Researcher: The target is a cupin domain from Panacagrimonas perspica: MSTKPFVVGPDQRPSALSVMGAKITPLAPEAAMSDLQVTYQTGEEGVGPPPHSHNWDESFFITKGEVLFTCDGSTSKCNAGTFVHVLGGTVHAFSFGPGGGEILEITGKGSNAIRMFTDISQESARVR

The starting nanobody, numbered sequentially along its chain, is: EVQLVESGGGLVQAGGSLRLSCVASGITLNFYFQAWYRQPPGNERDWVATIMLGETHYADSVKGRFTVSRDNAKNTLYLQMNSLEPEDTATYYCWDGIRRIWGQGTLVTVSS

Modeller: All structures and binding changes here are computed predictions, not measurements.

Researcher: What's the binding outcome of the binder swaps F31V, F33Y and T50Y together?

Modeller: A predicted reduction. Binder F33 lies against target M20, P50 and H52, binder T50 hydrogen-bonds to the backbone of target P51, and binder F31 has no consistent contact. The variant cannot be placed reliably on the target. The tyrosines may crowd this patch, but no single swap can be blamed.

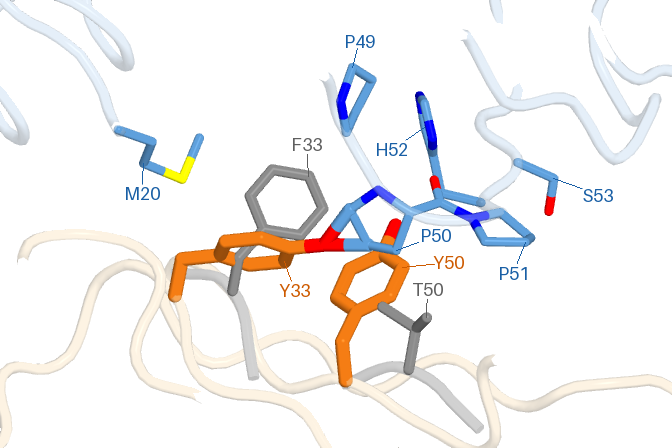
Binder swaps F33Y and T50Y near target M20, P50, P51 and H52, with old side chains gray, new ones orange and target residues blue. The close-ups each come from a single predicted structure, whose polar contacts are dashed; the discussion ignores those that don't recur across predictions.

Researcher: Does combining T28H, T50F and I98Y favour binding or disfavour it?

Modeller: Disfavours it, in the prediction. Binder T28 only grazes the target, while I98 in CDR3 rests on target I120, E123 and S124. No dependable binding mode emerges afterwards. Both trials so far put a ring at binder position 50, which makes bulk there a suspect.

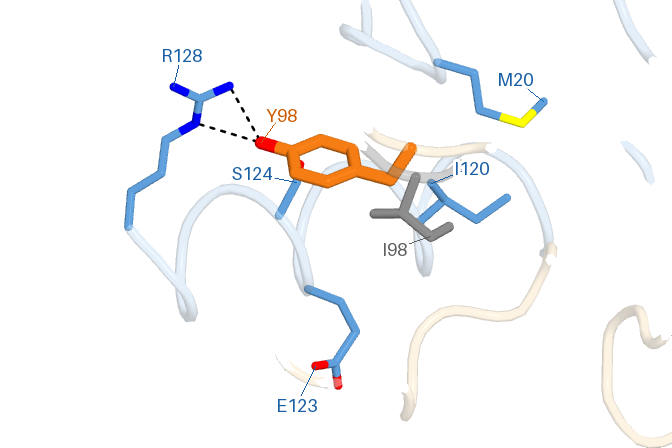
Binder swap I98Y near target I120, E123 and S124.

Researcher: If R100N went into the binder, would the complex be more or less stable?

Modeller: Less stable, as modelled. This CDR3 arginine lies along target M20 and V47 and hydrogen-bonds to the M20 backbone. Asparagine may be too short to do the same, though the variant's placement is uncertain.

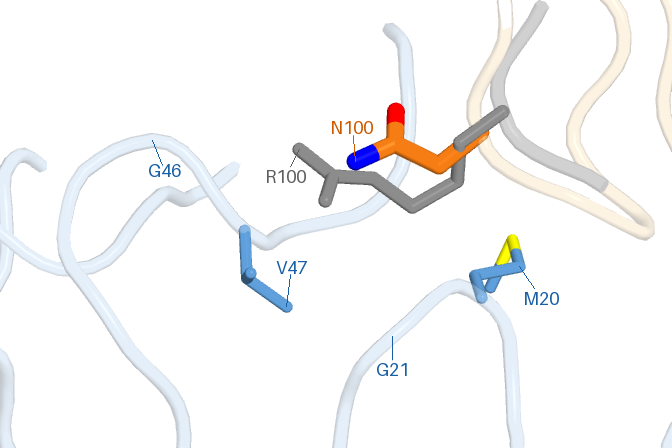
Binder swap R100N near target M20, G21 and V47.

Researcher: Should R100K be considered a gain-of-binding variant?

Modeller: No, it is predicted to lose binding, again without a clear docking position. Lysine keeps the positive charge, so arginine's reach or its flat guanidinium group probably matters too.

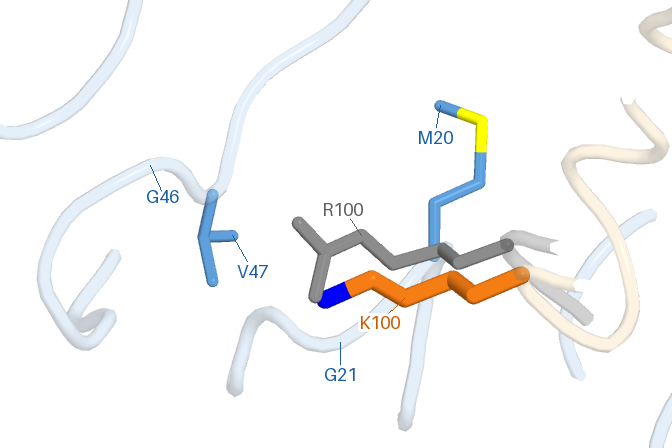
Binder swap R100K near target M20, G21 and V47.

Researcher: I'm deciding whether to order H57N. Does it bind better or worse than the starting design?

Modeller: Far better, by prediction, and it becomes the parent sequence. In CDR2, the histidine touches target H52 and S53 and hydrogen-bonds to S53. Asparagine keeps that bond and the H52 contact, adds a bond to the S53 backbone and meets target V91. Its compact amide seems to fit this loop more closely.

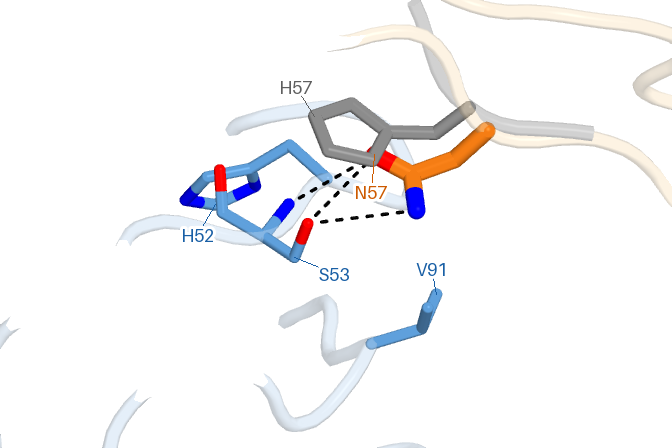
Binder swap H57N near target H52, S53 and V91.

Researcher: Is this binder improved by I98V?

Modeller: It appears not; predicted binding hardly changes, so the swap is not kept. Valine touches target I120, E123 and S124 just as isoleucine does, suggesting that the extra carbon is dispensable.

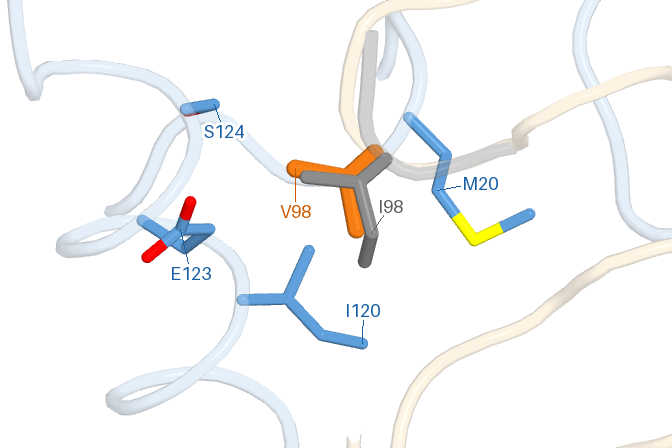
Binder swap I98V near target I120, E123 and S124.

Researcher: What does G97F do to binding?

Modeller: It brings a large predicted reduction. This CDR3 glycine only brushes target M20, and with phenylalanine the binder has no convincing placement. There may be no room for a ring, or the loop may need glycine's flexibility.

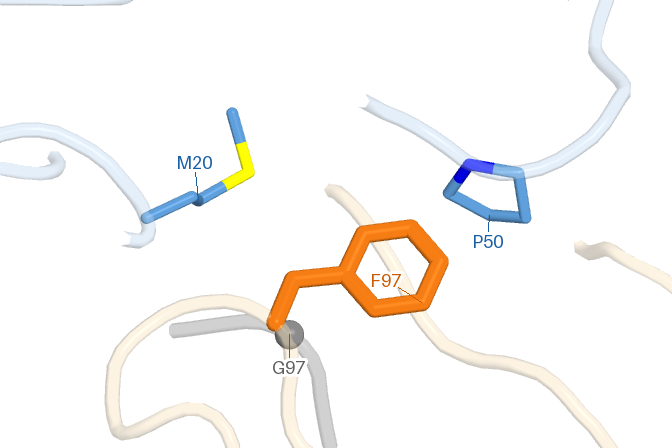
Binder swap G97F near target M20 and P50.

Researcher: Does Y32H favour binding or disfavour it?

Modeller: The prediction is that it disfavours it. The CDR1 tyrosine covers M116, D119 and I120 on a target helix, whereas histidine meets only target E123. The smaller, more polar ring probably gives up useful hydrophobic contact.

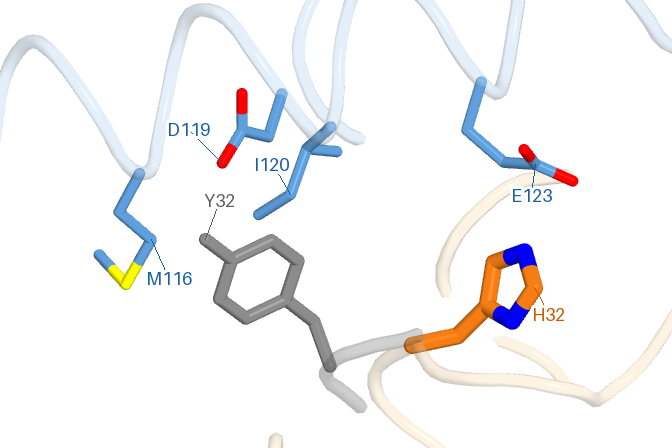
Binder swap Y32H near target M116, D119, I120 and E123.

Researcher: With N57Y, would the complex be more or less stable?

Modeller: Much less stable, as computed. Tyrosine still touches target H52 and bonds to the S53 backbone, but loses the S53 side-chain bond and the V91 contact. A new hydrogen bond from the binder's I98 backbone to target S124 does not compensate. Both rings tried at position 57 trail asparagine, suggesting that a small polar group fits best.

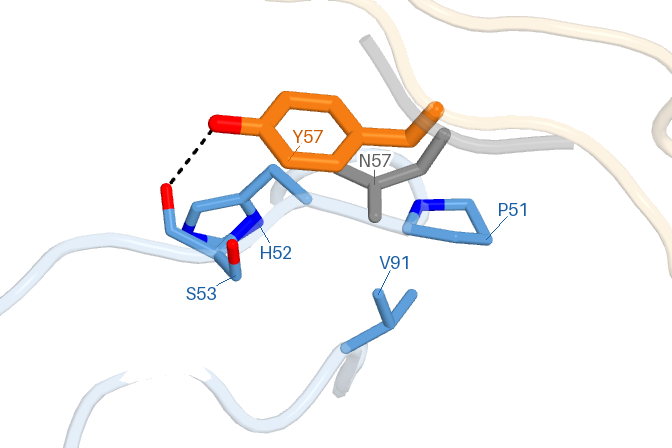
Binder swap N57Y near target H52, S53 and V91.

Researcher: Do F33H, L53I and N57D together make a gain-of-binding variant?

Modeller: No, predicted binding falls sharply, and no trustworthy complex forms. Histidine makes binder position 33 more polar beside target M20 and P50, while aspartate removes a side-chain hydrogen-bond donor beside target S53. Binder L53 only skims target W56 and M116 beforehand. This trial cannot separate the three effects.

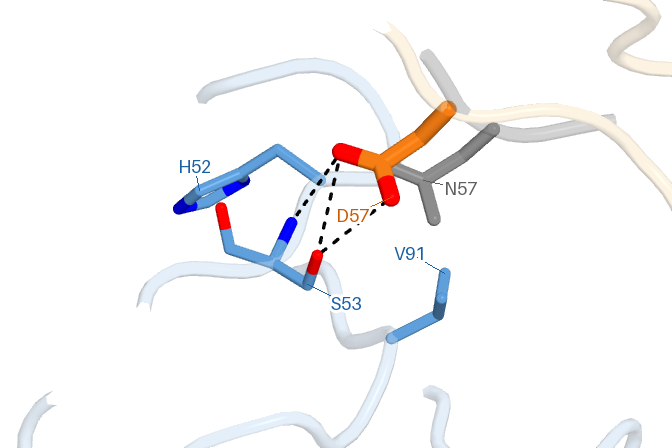
Binder swap N57D near target H52, S53 and V91.

Researcher: Would a G97D variant bind better or worse than the parent sequence?

Modeller: Worse; modelled binding drops. Aspartate contacts target M20 and P50, and binder A35 also reaches that proline, but binder W95 loses it and binder I98 loses target E123. Adding a side chain here seems to disturb neighbouring contacts, so glycine stays.

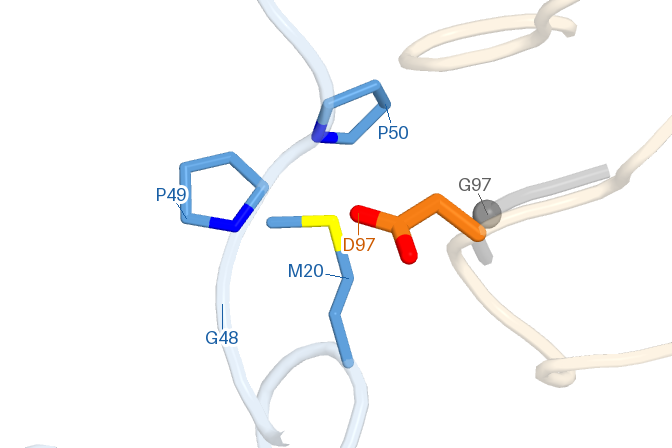
Binder swap G97D near target M20, P49 and P50.

Researcher: Is the binder improved by M52F?

Modeller: It appears so in the prediction, and the swap joins H57N in the parent sequence. Methionine at this CDR2 position touches only target H52, while phenylalanine also reaches target H54 and M116. A broad aromatic face plausibly suits those histidines and the methionine. Binder L53 also settles against target W56, and binder R99 against target S124.

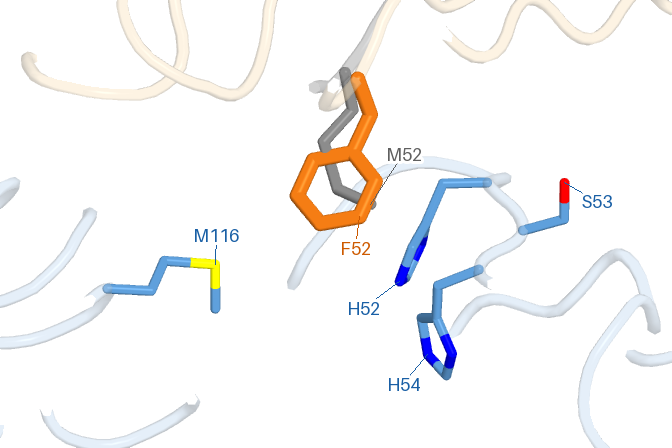
Binder swap M52F near target H52, H54 and M116.

Researcher: What's the binding outcome of Y32F, F33L and T50L?

Modeller: A large computed reduction, with the binder's position left unresolved. In the parent sequence, Y32 hydrogen-bonds to target D119, F33 covers target M20, P49, P50 and H52, and T50 bonds to the target's P51 backbone. The swaps remove both hydroxyls and the ring at position 33, and any of those losses could contribute.

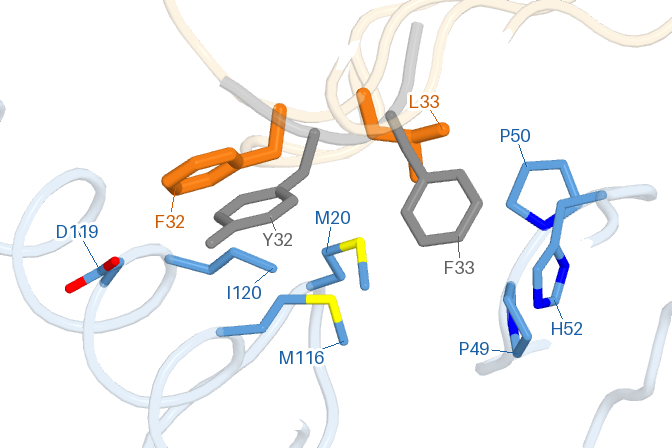
Binder swaps Y32F and F33L near target M20, P50, H52, M116 and D119.

Researcher: Does R99L favour binding or disfavour it?

Modeller: Neither, it seems from the prediction, so the parent sequence stands. The CDR3 arginine touches target S124 and bonds to its backbone, while leucine rests on target V127 instead. The hydrophobic contact may roughly repay the lost bond.

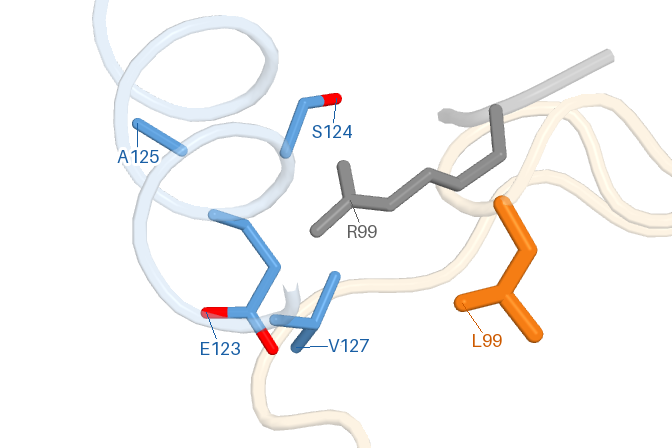
Binder swap R99L near target S124 and V127.

Researcher: If L53F went in, would the complex be more or less stable?

Modeller: Less stable, as modelled. This CDR2 leucine sits against target W56, whereas phenylalanine meets target M116 instead. The contacts alone don't explain why that exchange costs anything.

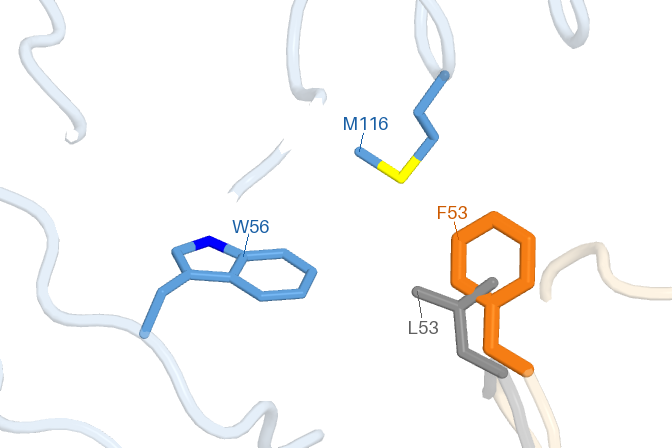
Binder swap L53F near target W56 and M116.

Researcher: Now that the binder carries F52, should I98V be considered a gain-of-binding variant?

Modeller: No, it is predicted to be neutral and is not adopted. Isoleucine here contacts target E123 and S124, while valine contacts target I120 and E123. Binder L53 also leaves target W56, at no evident net cost.

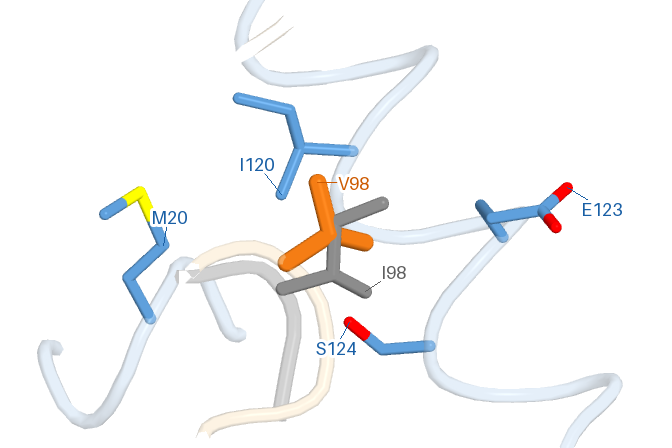
Binder swap I98V near target I120, E123 and S124.

Researcher: Suppose I order F33M, I98V and R99L together. Does that bind better or worse than the parent sequence?

Modeller: Better; predicted binding improves, and all three are kept. Binder M33 retains phenylalanine's target partners, M20, P49, P50 and H52. Binder V98 touches target I120, E123 and S124, and binder L99 touches target S124 and V127, without arginine's hydrogen bond. Binder L53 loses target W56.

The two CDR3 swaps are each neutral alone, so flexible methionine may fit the proline patch better. However, F33M is never tried alone, and the gain could depend on the combination.

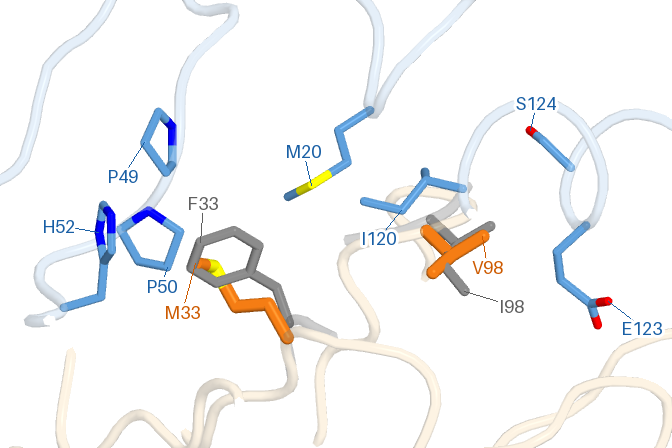
Binder swaps F33M and I98V near target M20, P50, H52, I120, E123 and S124.

Researcher: Which design is best overall?

Modeller: The one carrying F33M, M52F, H57N, I98V and R99L. It is predicted to bind far better than the start, with a confidently modelled interface: EVQLVESGGGLVQAGGSLRLSCVASGITLNFYMQAWYRQPPGNERDWVATIFLGETNYADSVKGRFTVSRDNAKNTLYLQMNSLEPEDTATYYCWDGVLRIWGQGTLVTVSS

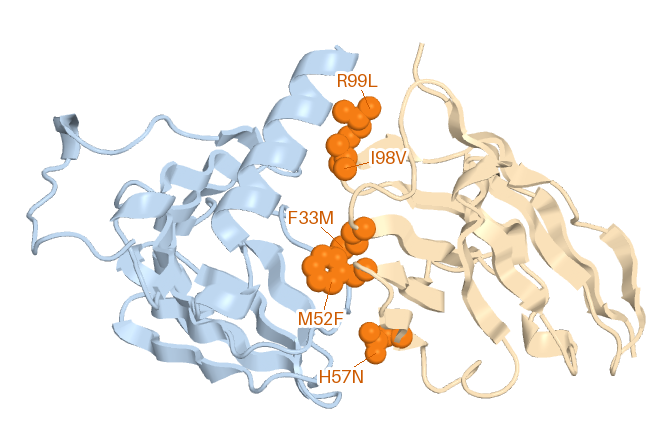
The final complex, with the target pale blue, the binder pale orange and side chains that differ from the start as orange spheres.

Researcher: What does this target want from a binder?

Modeller: Along the target loop from P49 to H54, the predictions favour a small neutral amide at binder position 57, bonding to target S53, and an aromatic ring at binder position 52. Those are the gains traceable to single swaps. Binder position 33 suits a hydrophobic side chain, with methionine in the best design. Binder T50 bonds to the loop's backbone, while binder W47 and W95, never varied, rest on its prolines.

On the target's helical stretch from M116 to V127, the predictions favour tyrosine at binder position 32 and accept valine or isoleucine at 98 and leucine or arginine at 99. Beside target M20, they prefer that the binder keep G97 and R100.

In the binder, they argue against histidine or tyrosine at 57, phenylalanine or aspartate at 97, lysine or asparagine at 100, histidine at 32 and phenylalanine at 53. Larger residues at 50 also look risky, although that evidence comes only from combined swaps.